A nanobody against a DUF3630 domain-containing protein

The surface we are looking at belongs to a DUF3630 domain-containing protein from Alteromonadaceae. Our nanobody covers a patch where a strand near the start of the target's chain lies beside a helix near its end, presenting hydrophobic side chains among polar and acidic ones. Every structure and every change in binding here comes from computation, and none from measurement.

The target's sequence is: MQQLTTQSLTEALSLSDNGQLMINLPLPATPLAFTRLCEGLGKVFDQPPTELEWGADRAQARYLLPDMDLLLQAEWLCEAMWLTPSGYTQDYQNATEALQALLCRVANE

The starting nanobody is: QVQLVESGGGLVQAGGSLRLSCAASGATSSLKLMTWFRQAPGKEREFVAAVNLDVGLPTYLPSVKGRFTISRDNAKNTVYLQMSSLKPEDTAVYYCGGPKRIGVFKKSNIDYWGQGTQVTVSS

Folding the sequences together gives this model.
């Protein structure tokens, strides 16, 4: 298994046109690999993952940040992983603004 | 391919202002973000400001927030950095950067760089 460093995980993130944060990494092959990925991202966001769920064709987890709640979704049929703000403070006008602020914050850590 | 050219640098006294320009040419429709980075002597190139080219949303390094303003002129494919209340610590070569995708605001995510423009702030 590849080492999942804070640096490599941070650099795997990109903002999509649809207000989602793509995780540009191979999908985890096992529940343990998914858990390790979620824990690694927890270090990037400085918040542990919660509500980890593993299913046949999809998985998810949540991150409760001070200014936004993030839902991580992995879907094997779509071959994709991404984060979506399920909620954010009134300081943000939309999901894109919240995620752009997050991208700036994690770069400076 | 995208080409970026910075201009507007110079020597200014502390407390003064400068406006930097970054002109983009080539396949500019592929750009989603334009950024400014700076590199002081002996230091790594660091993020300063960015503007989302689709929605016009700016982002700033905390130490320049409130002093610097990034903006875009869509008709000219040009991005500006208005720098005010300049300090000697702002002395650096300023680089315009264009990533192929909007990623983390680090130099490693920038695909196209300009040649840089020198800003010198005297005390």
């Amino acid at each position: 298994m590849q080492q999942l460093t804070t640096q490599s995980l941070t650099e795997a993130l990109s903002l999509s046109d649809n207000g989602q944060l793509m995780i540009n990494l191979p999908l985890p092959a096992t529940p343990l690999a998914f858990t390790r990925l979620c824990e690694g991202l927890g270090k990037v966001f400085d918040q542990p993952p919660t509500e980890l769920e593993w299913g046949a064709d999809r998985a998810q987890a949540r991150y409760l940040l001070p200014d936004m709640d993030l839902l991580l979704q992995a879907e094997w049929l779509c071959e994709a992983m991404w984060l979506t703000p399920s909620g954010y403070t009134q300081d943000y006008q939309n999901a894109t603004e919240a995620l752009q602020a997050l991208l700036c914050r994690v770069a400076n850590e | 391919q995208v080409q970026l050219v910075e201009s507007g640098g110079g020597l200014v006294q502390a407390g003064g202002s400068l406006r930097l320009s970054c002109a983009a040419s080539g396949a500019t429709s592929s750009l989603k973000l334009m950024t400014w980075f700076r590199q002081a002597p002996g230091k790594e190139r660091e993020f300063v400001a960015a503007v989302n080219l689709d929605v016009g949303l700016p982002t700033y390094l905390p130490s320049v927030k409130g002093r610097f303003t990034i903006s875009r002129d869509n008709a000219k494919n040009t991005v500006y950095l208005q720098m005010s209340s300049l300090k000697p610590e702002d002395t650096a070569v300023y680089y315009c950067g264009g990533p192929k995708r909007i990623g983390v605001f680090k130099k490693s995510n920038i695909d196209y760089w300009g040649q840089g423009t020198q800003v010198t702030v005297s005390s």

Numbering runs sequentially along each chain, with no antibody scheme. At the outset, the binder's CDR2 addresses the helix, where its N52, T59 and the backbone of L57 hydrogen-bond to target Q100. Framework residue F47 rests on target C104. CDR3 spans both features, with binder I102 on the strand and V104 and F105 against the helix. Each round makes one or two swaps in the best design so far and is judged against it.

1. We begin with L57→G in CDR2 and R101→N in CDR3, and the pair scores far below the starting design. Binder L57 normally lies against target E97 and Q100, and binder R101 against target S14. The variant has no reliable predicted pose, so we have no new contacts to inspect. Glycine removes the leucine's packing surface and asparagine shortens the arginine's reach, and either loss could matter.

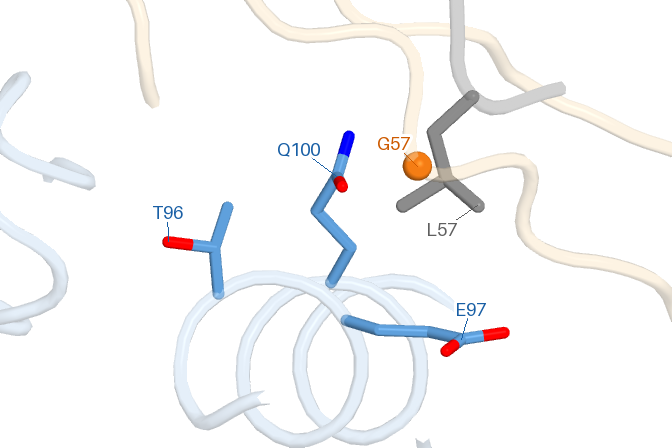
L57→G is shown beside target T96, E97 and Q100, with the old side chain in gray, the new one in orange and the target's residues in blue. Throughout, dashed lines are the polar contacts of just the one model drawn; the text follows the consensus of the predictions, so the two can differ.

2. Next comes G103→V in CDR3, which underperforms heavily in silico. The glycine only grazes target L13, S14 and L103, and the valine variant cannot be placed with confidence. Glycine allows backbone angles that other residues find costly, so the loop as it stands may depend on that freedom.

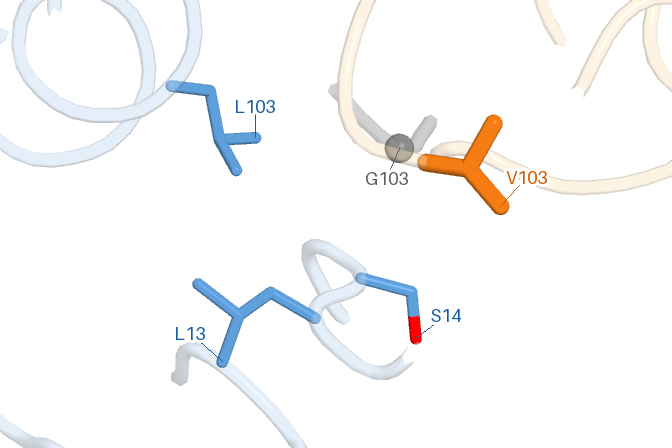
G103→V is shown with target L13, S14 and L103.

3. At the same position, G103→L also scores far below the starting design. The light contact with the target's strand and helix gives way to an uncertain pose. Leucine branches farther from the backbone than valine does, so moving the branch point is apparently no remedy in this setting.

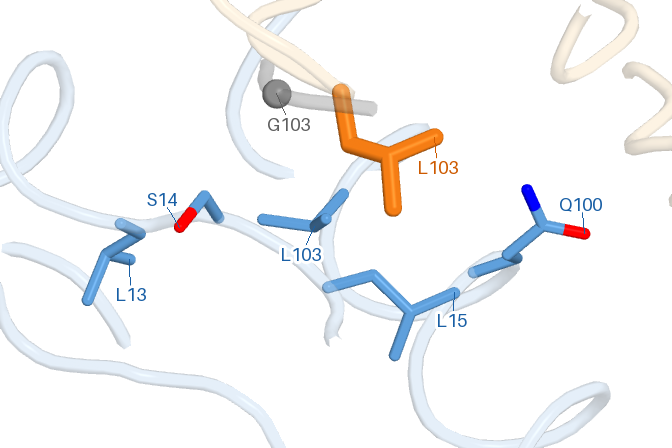
G103→L appears among target L13, S14, L15, Q100 and L103.

4. Combining L57→F with G103→E gives a design that underperforms by a wide margin in silico. One swap brings an aromatic ring to the site beside target E97 and Q100, and the other brings a charge near target L13 and L103. Burying a carboxylate among leucines would be costly, but without a trustworthy pose or a test of either swap alone, we cannot divide the blame.

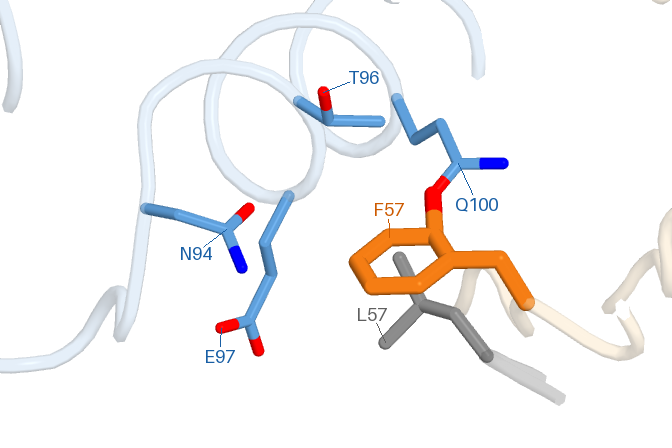
L57→F is drawn beside target N94, T96, E97 and Q100.

5. Now take P99→N, near the start of CDR3: it scores far above the starting design and becomes the best design so far. Neither proline nor asparagine makes a lasting contact with the target. Elsewhere, binder V104 gains packing against target L13, while binder F105 loses its packing against target Q100. Proline locks its backbone into a narrow range of shapes, so releasing it may let the loop settle differently, though that is an inference. We carry N99 forward.

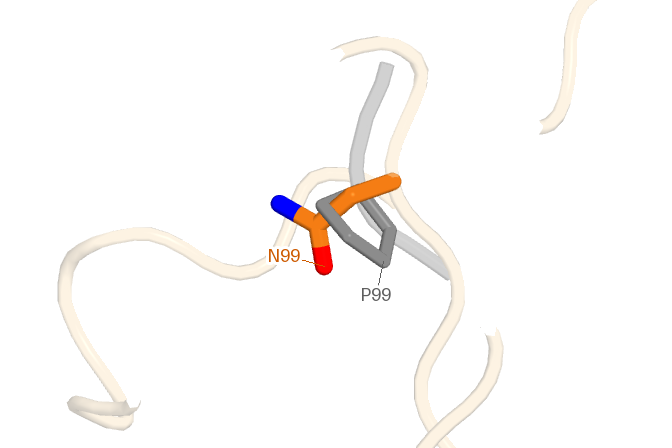
P99→N is shown with no target residue near enough to draw.

6. With I102→S in CDR3, the design scores far below the best design so far. The isoleucine holds target L15 through both a backbone-to-backbone hydrogen bond and packing, whereas the serine variant finds no convincing pose. Serine has the same backbone groups, which suggests that the hydrophobic side chain helps keep them aligned with the strand.

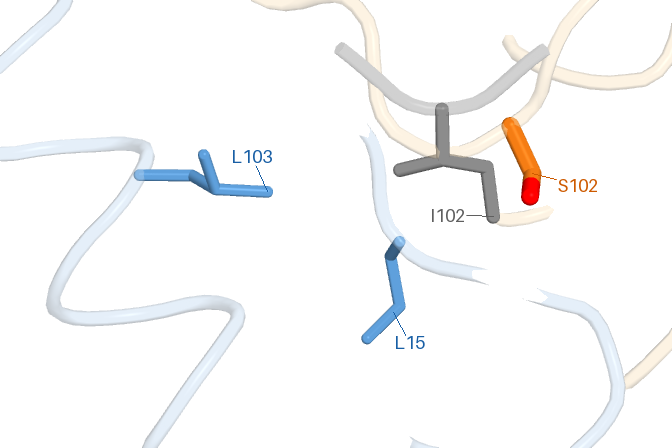
I102→S is shown next to target L15 and L103.

7. Removing that side chain altogether, I102→G, likewise underperforms severely in silico. Nothing remains to pack against target L15, and the binder's placement is again uncertain. Glycine adds no polar group, so the simplest explanation covering both swaps is the loss of nonpolar bulk.

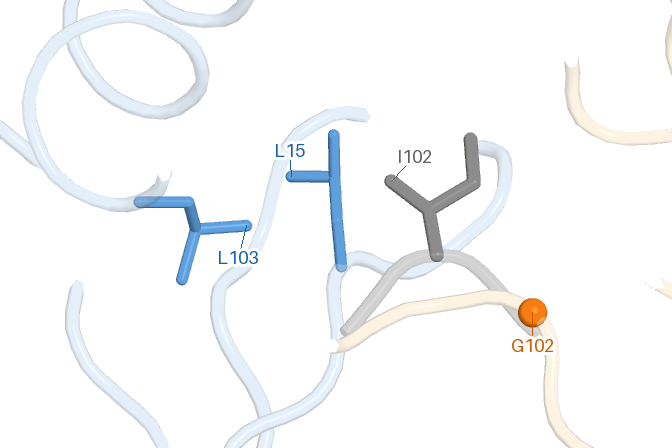
I102→G appears with target L15 and L103.

8. Over in CDR2, N52→S scores far below the best design so far. The asparagine hydrogen-bonds to target Q100, and with serine no dependable complex emerges. Serine can form hydrogen bonds too, but it is shorter and may simply fail to reach the glutamine.

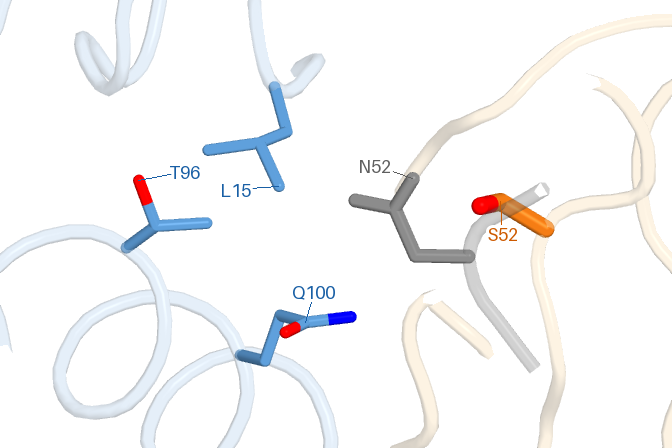
N52→S is drawn with target L15, T96 and Q100.

9. This round pairs I102→S with F105→Y, both in CDR3, and it greatly underperforms in silico. Before the swaps, binder I102 sits on target L15 and binder F105 on target L103 and C104; afterwards the pose is unresolved. The serine is already very damaging alone, so we learn little about the tyrosine.

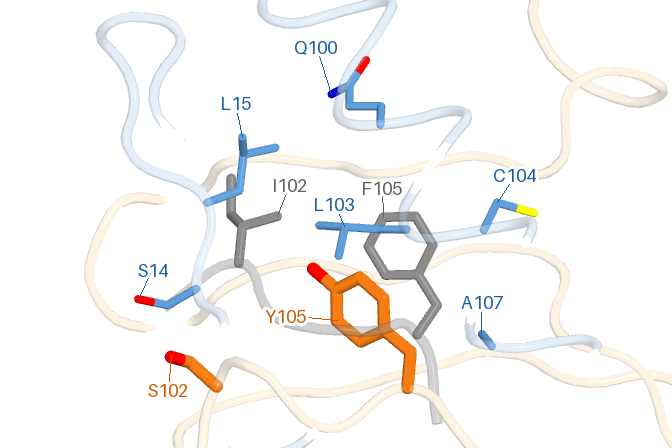
F105→Y and I102→S are shown with target residues including L15, Q100, L103 and C104.

10. Put G103→S together with F105→Y, and the result scores below the best design so far. Here we can compare contacts. Binder S103 brushes target L13, S14 and L103 just as glycine does, and binder Y105 keeps the ring against target L103 and C104. Farther off, binder L57 loses its packing on target Q100. Both swaps add a hydroxyl near nonpolar surface, which may be unfavorable, but their effects are not separated.

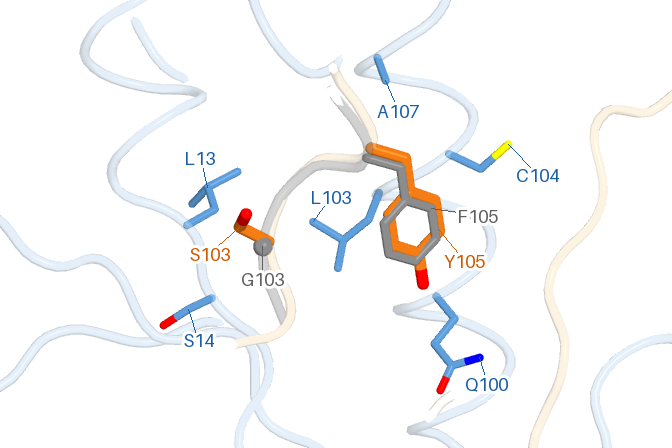
F105→Y and G103→S appear with target residues including L13, S14, L103 and C104.

11. The swaps I102→S and V104→L together score far below the best design so far. Binder V104 nestles among target T10, L13, L103, V106 and A107, a largely hydrophobic site, and the variant has no credible pose. Leucine might crowd that site, but losing the isoleucine's packing on target L15 could explain the whole result.

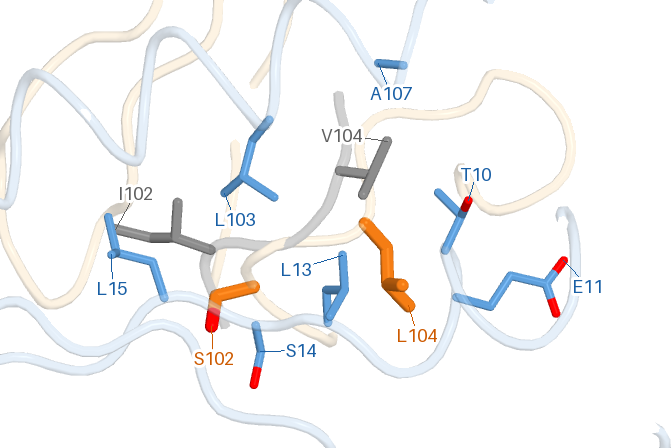
V104→L and I102→S are drawn with target residues including T10, L13, L15, L103 and A107.

12. Back in CDR2, L57→I strongly outperforms the best design so far in silico, and we keep it alongside N99. Like leucine, isoleucine lies against target T96, E97 and Q100 and makes the backbone hydrogen bond to Q100. The visible difference is elsewhere, as binder F105 regains its packing on target Q100. Branching next to the backbone may steady CDR2 against the helix, although such similar contacts do not explain so large a gain.

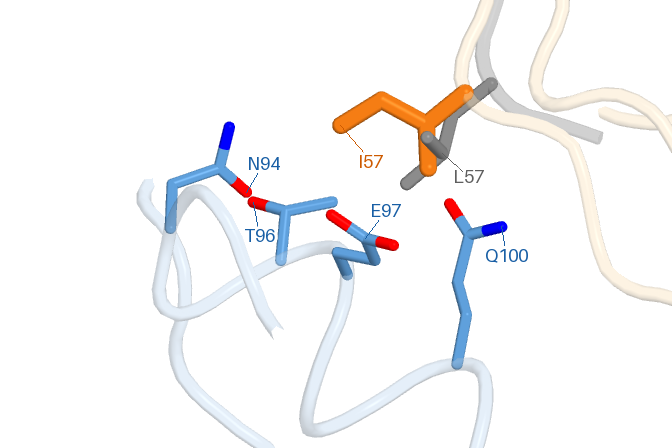
L57→I is shown beside target N94, T96, E97 and Q100.

13. The neighboring swaps I102→T and G103→A score far below the best design so far. This stretch of CDR3 ordinarily bonds to target L15 and skims L13, S14 and L103, but the variant cannot be positioned reliably. Threonine keeps isoleucine's branching while being smaller and more polar. The outcome fits a need for hydrophobic bulk at binder position 102, though the alanine may contribute.

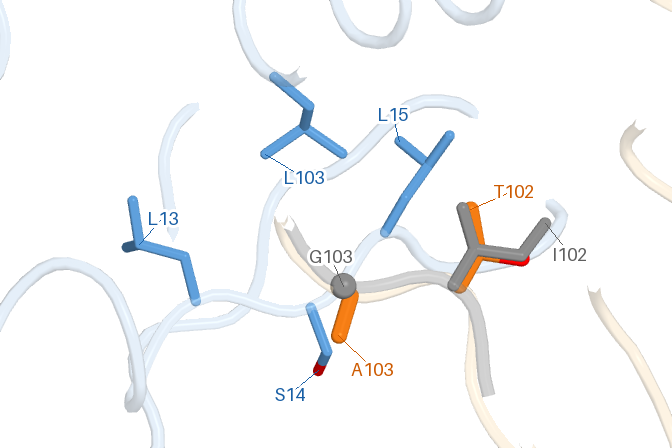
I102→T and G103→A appear with target L13, S14, L15 and L103.

14. Next, N52→D with V104→T underperforms sharply in silico. Both swaps roughly preserve shape, yet no clear pose remains. Aspartate loses the amide's ability to donate a hydrogen bond to target Q100 and brings negative charge toward an acidic target. Threonine puts a hydroxyl where the valine meets target T10, L13, V106 and A107. Either change in chemistry could be responsible.

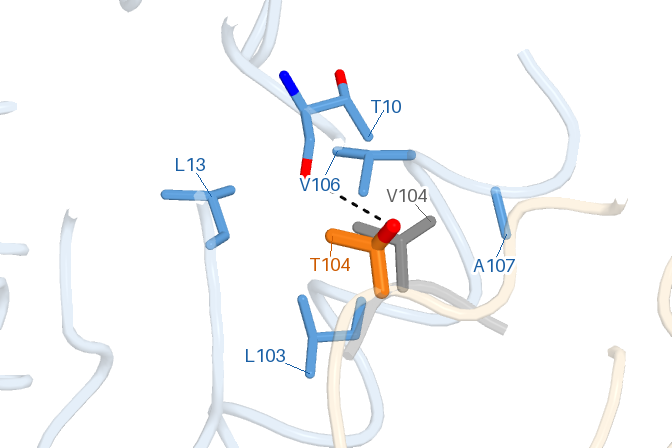
V104→T is shown among target T10, L13, L103, V106 and A107.

15. With I57→Q and F105→Y, the design scores far below the best design so far. Binder I57 covers target T96, E97 and Q100, while binder F105 lies on Q100, L103 and C104 and shares a backbone hydrogen bond with target L103. The variant's placement is too uncertain to read. Making both helix contacts more polar may weaken their packing, but neither swap is tested alone.

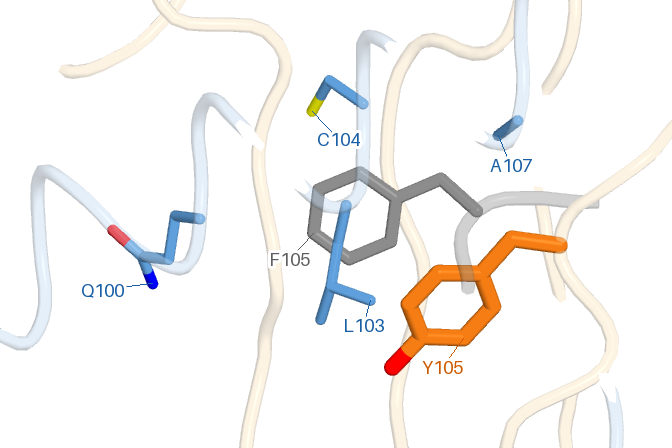
F105→Y is drawn beside target Q100, L103, C104 and A107.

16. In CDR3, G103→V with N109→L outperforms the best design so far in silico, and both swaps are carried forward. Binder V103 lightly touches target L13 and L103, without glycine's slight contact with S14. Binder position 109, previously without a stable partner, now packs against target E11, and binder R101 gains a hydrogen bond to target S14. Leucine may suit the nonpolar stem of that glutamate. Recall that the same valine fares very poorly in round 2. It now has N99, I57 and L109 for company, so its effect appears to depend on context, and we cannot tell whether it helps or is merely tolerated.

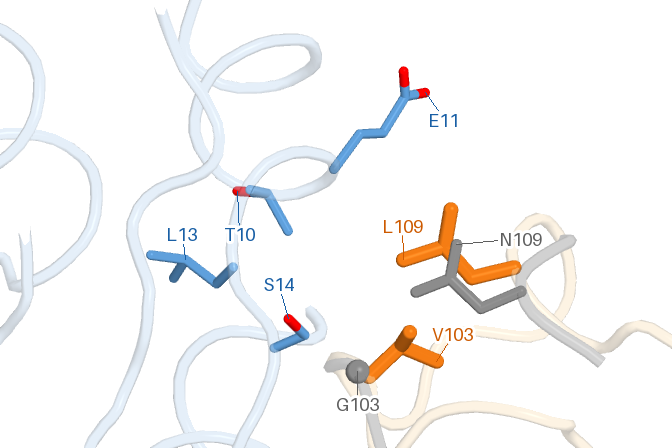
G103→V and N109→L are shown with target T10, E11, L13 and S14.

17. The CDR3 swap K107→Q scores about level with the best design so far and is not kept. Neither residue holds a steady contact with the target, which probably explains why removing the positive charge matters so little.

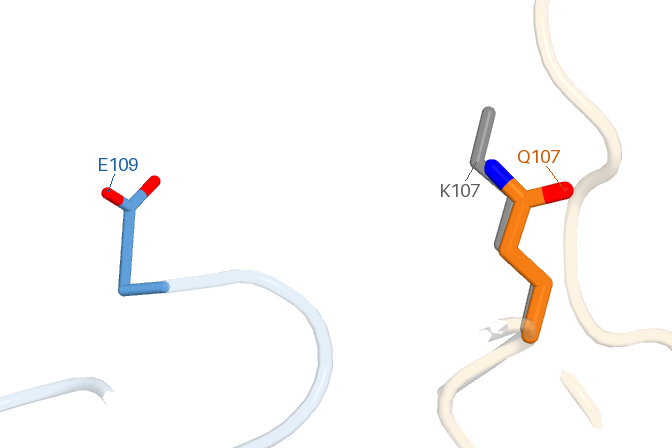
K107→Q is drawn with target E109.

18. Reversing the charge with K107→D also leaves predicted performance essentially unchanged, so the lysine stays. Aspartate finds no lasting partner either. This position seems indifferent to charge, even though it lies within the main binding loop.

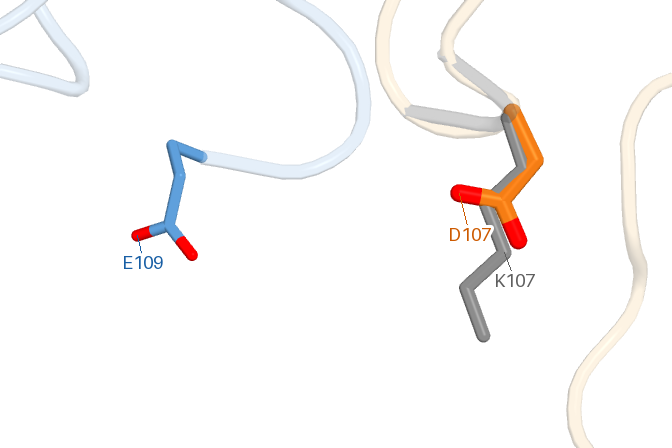
K107→D appears with target E109.

The best design overall comes from round 16. It carries L57→I, P99→N, G103→V and N109→L, scores far above the start and has a confidently predicted interface.

Its sequence is: QVQLVESGGGLVQAGGSLRLSCAASGATSSLKLMTWFRQAPGKEREFVAAVNLDVGIPTYLPSVKGRFTISRDNAKNTVYLQMSSLKPEDTAVYYCGGNKRIVVFKKSLIDYWGQGTQVTVSS

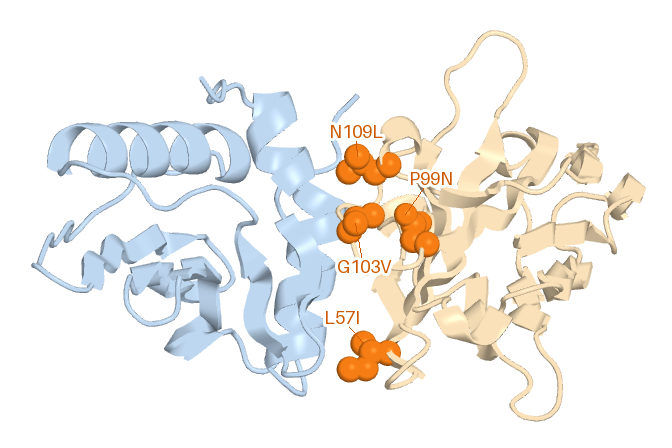
The whole final complex is shown with the target in pale blue, the binder in pale orange and the side chains that differ from the start as orange spheres.

So what does this target want from a binder? Along the strand, the predictions favor a substantial hydrophobic side chain at binder position 102, packing on target L15 while the backbones pair. Beside it, they favor keeping the compact, nonpolar V104 between strand and helix, and F105 against target L103 and C104, although those two binder positions are only changed in paired swaps. Around target Q100, they favor an amide at binder position 52 and isoleucine over leucine at 57, with binder T59 keeping its hydrogen bond.

The predictions also prefer asparagine to proline at binder position 99, probably through loop shape, and they favor valine at 103 together with leucine at 109 in the improved design. Binder position 107 accepts a positive, neutral or negative side chain. What they advise against is shrinking binder residues 52 or 102, adding polarity across the hydrophobic contacts, and enlarging 103 in the otherwise unchanged starting loop.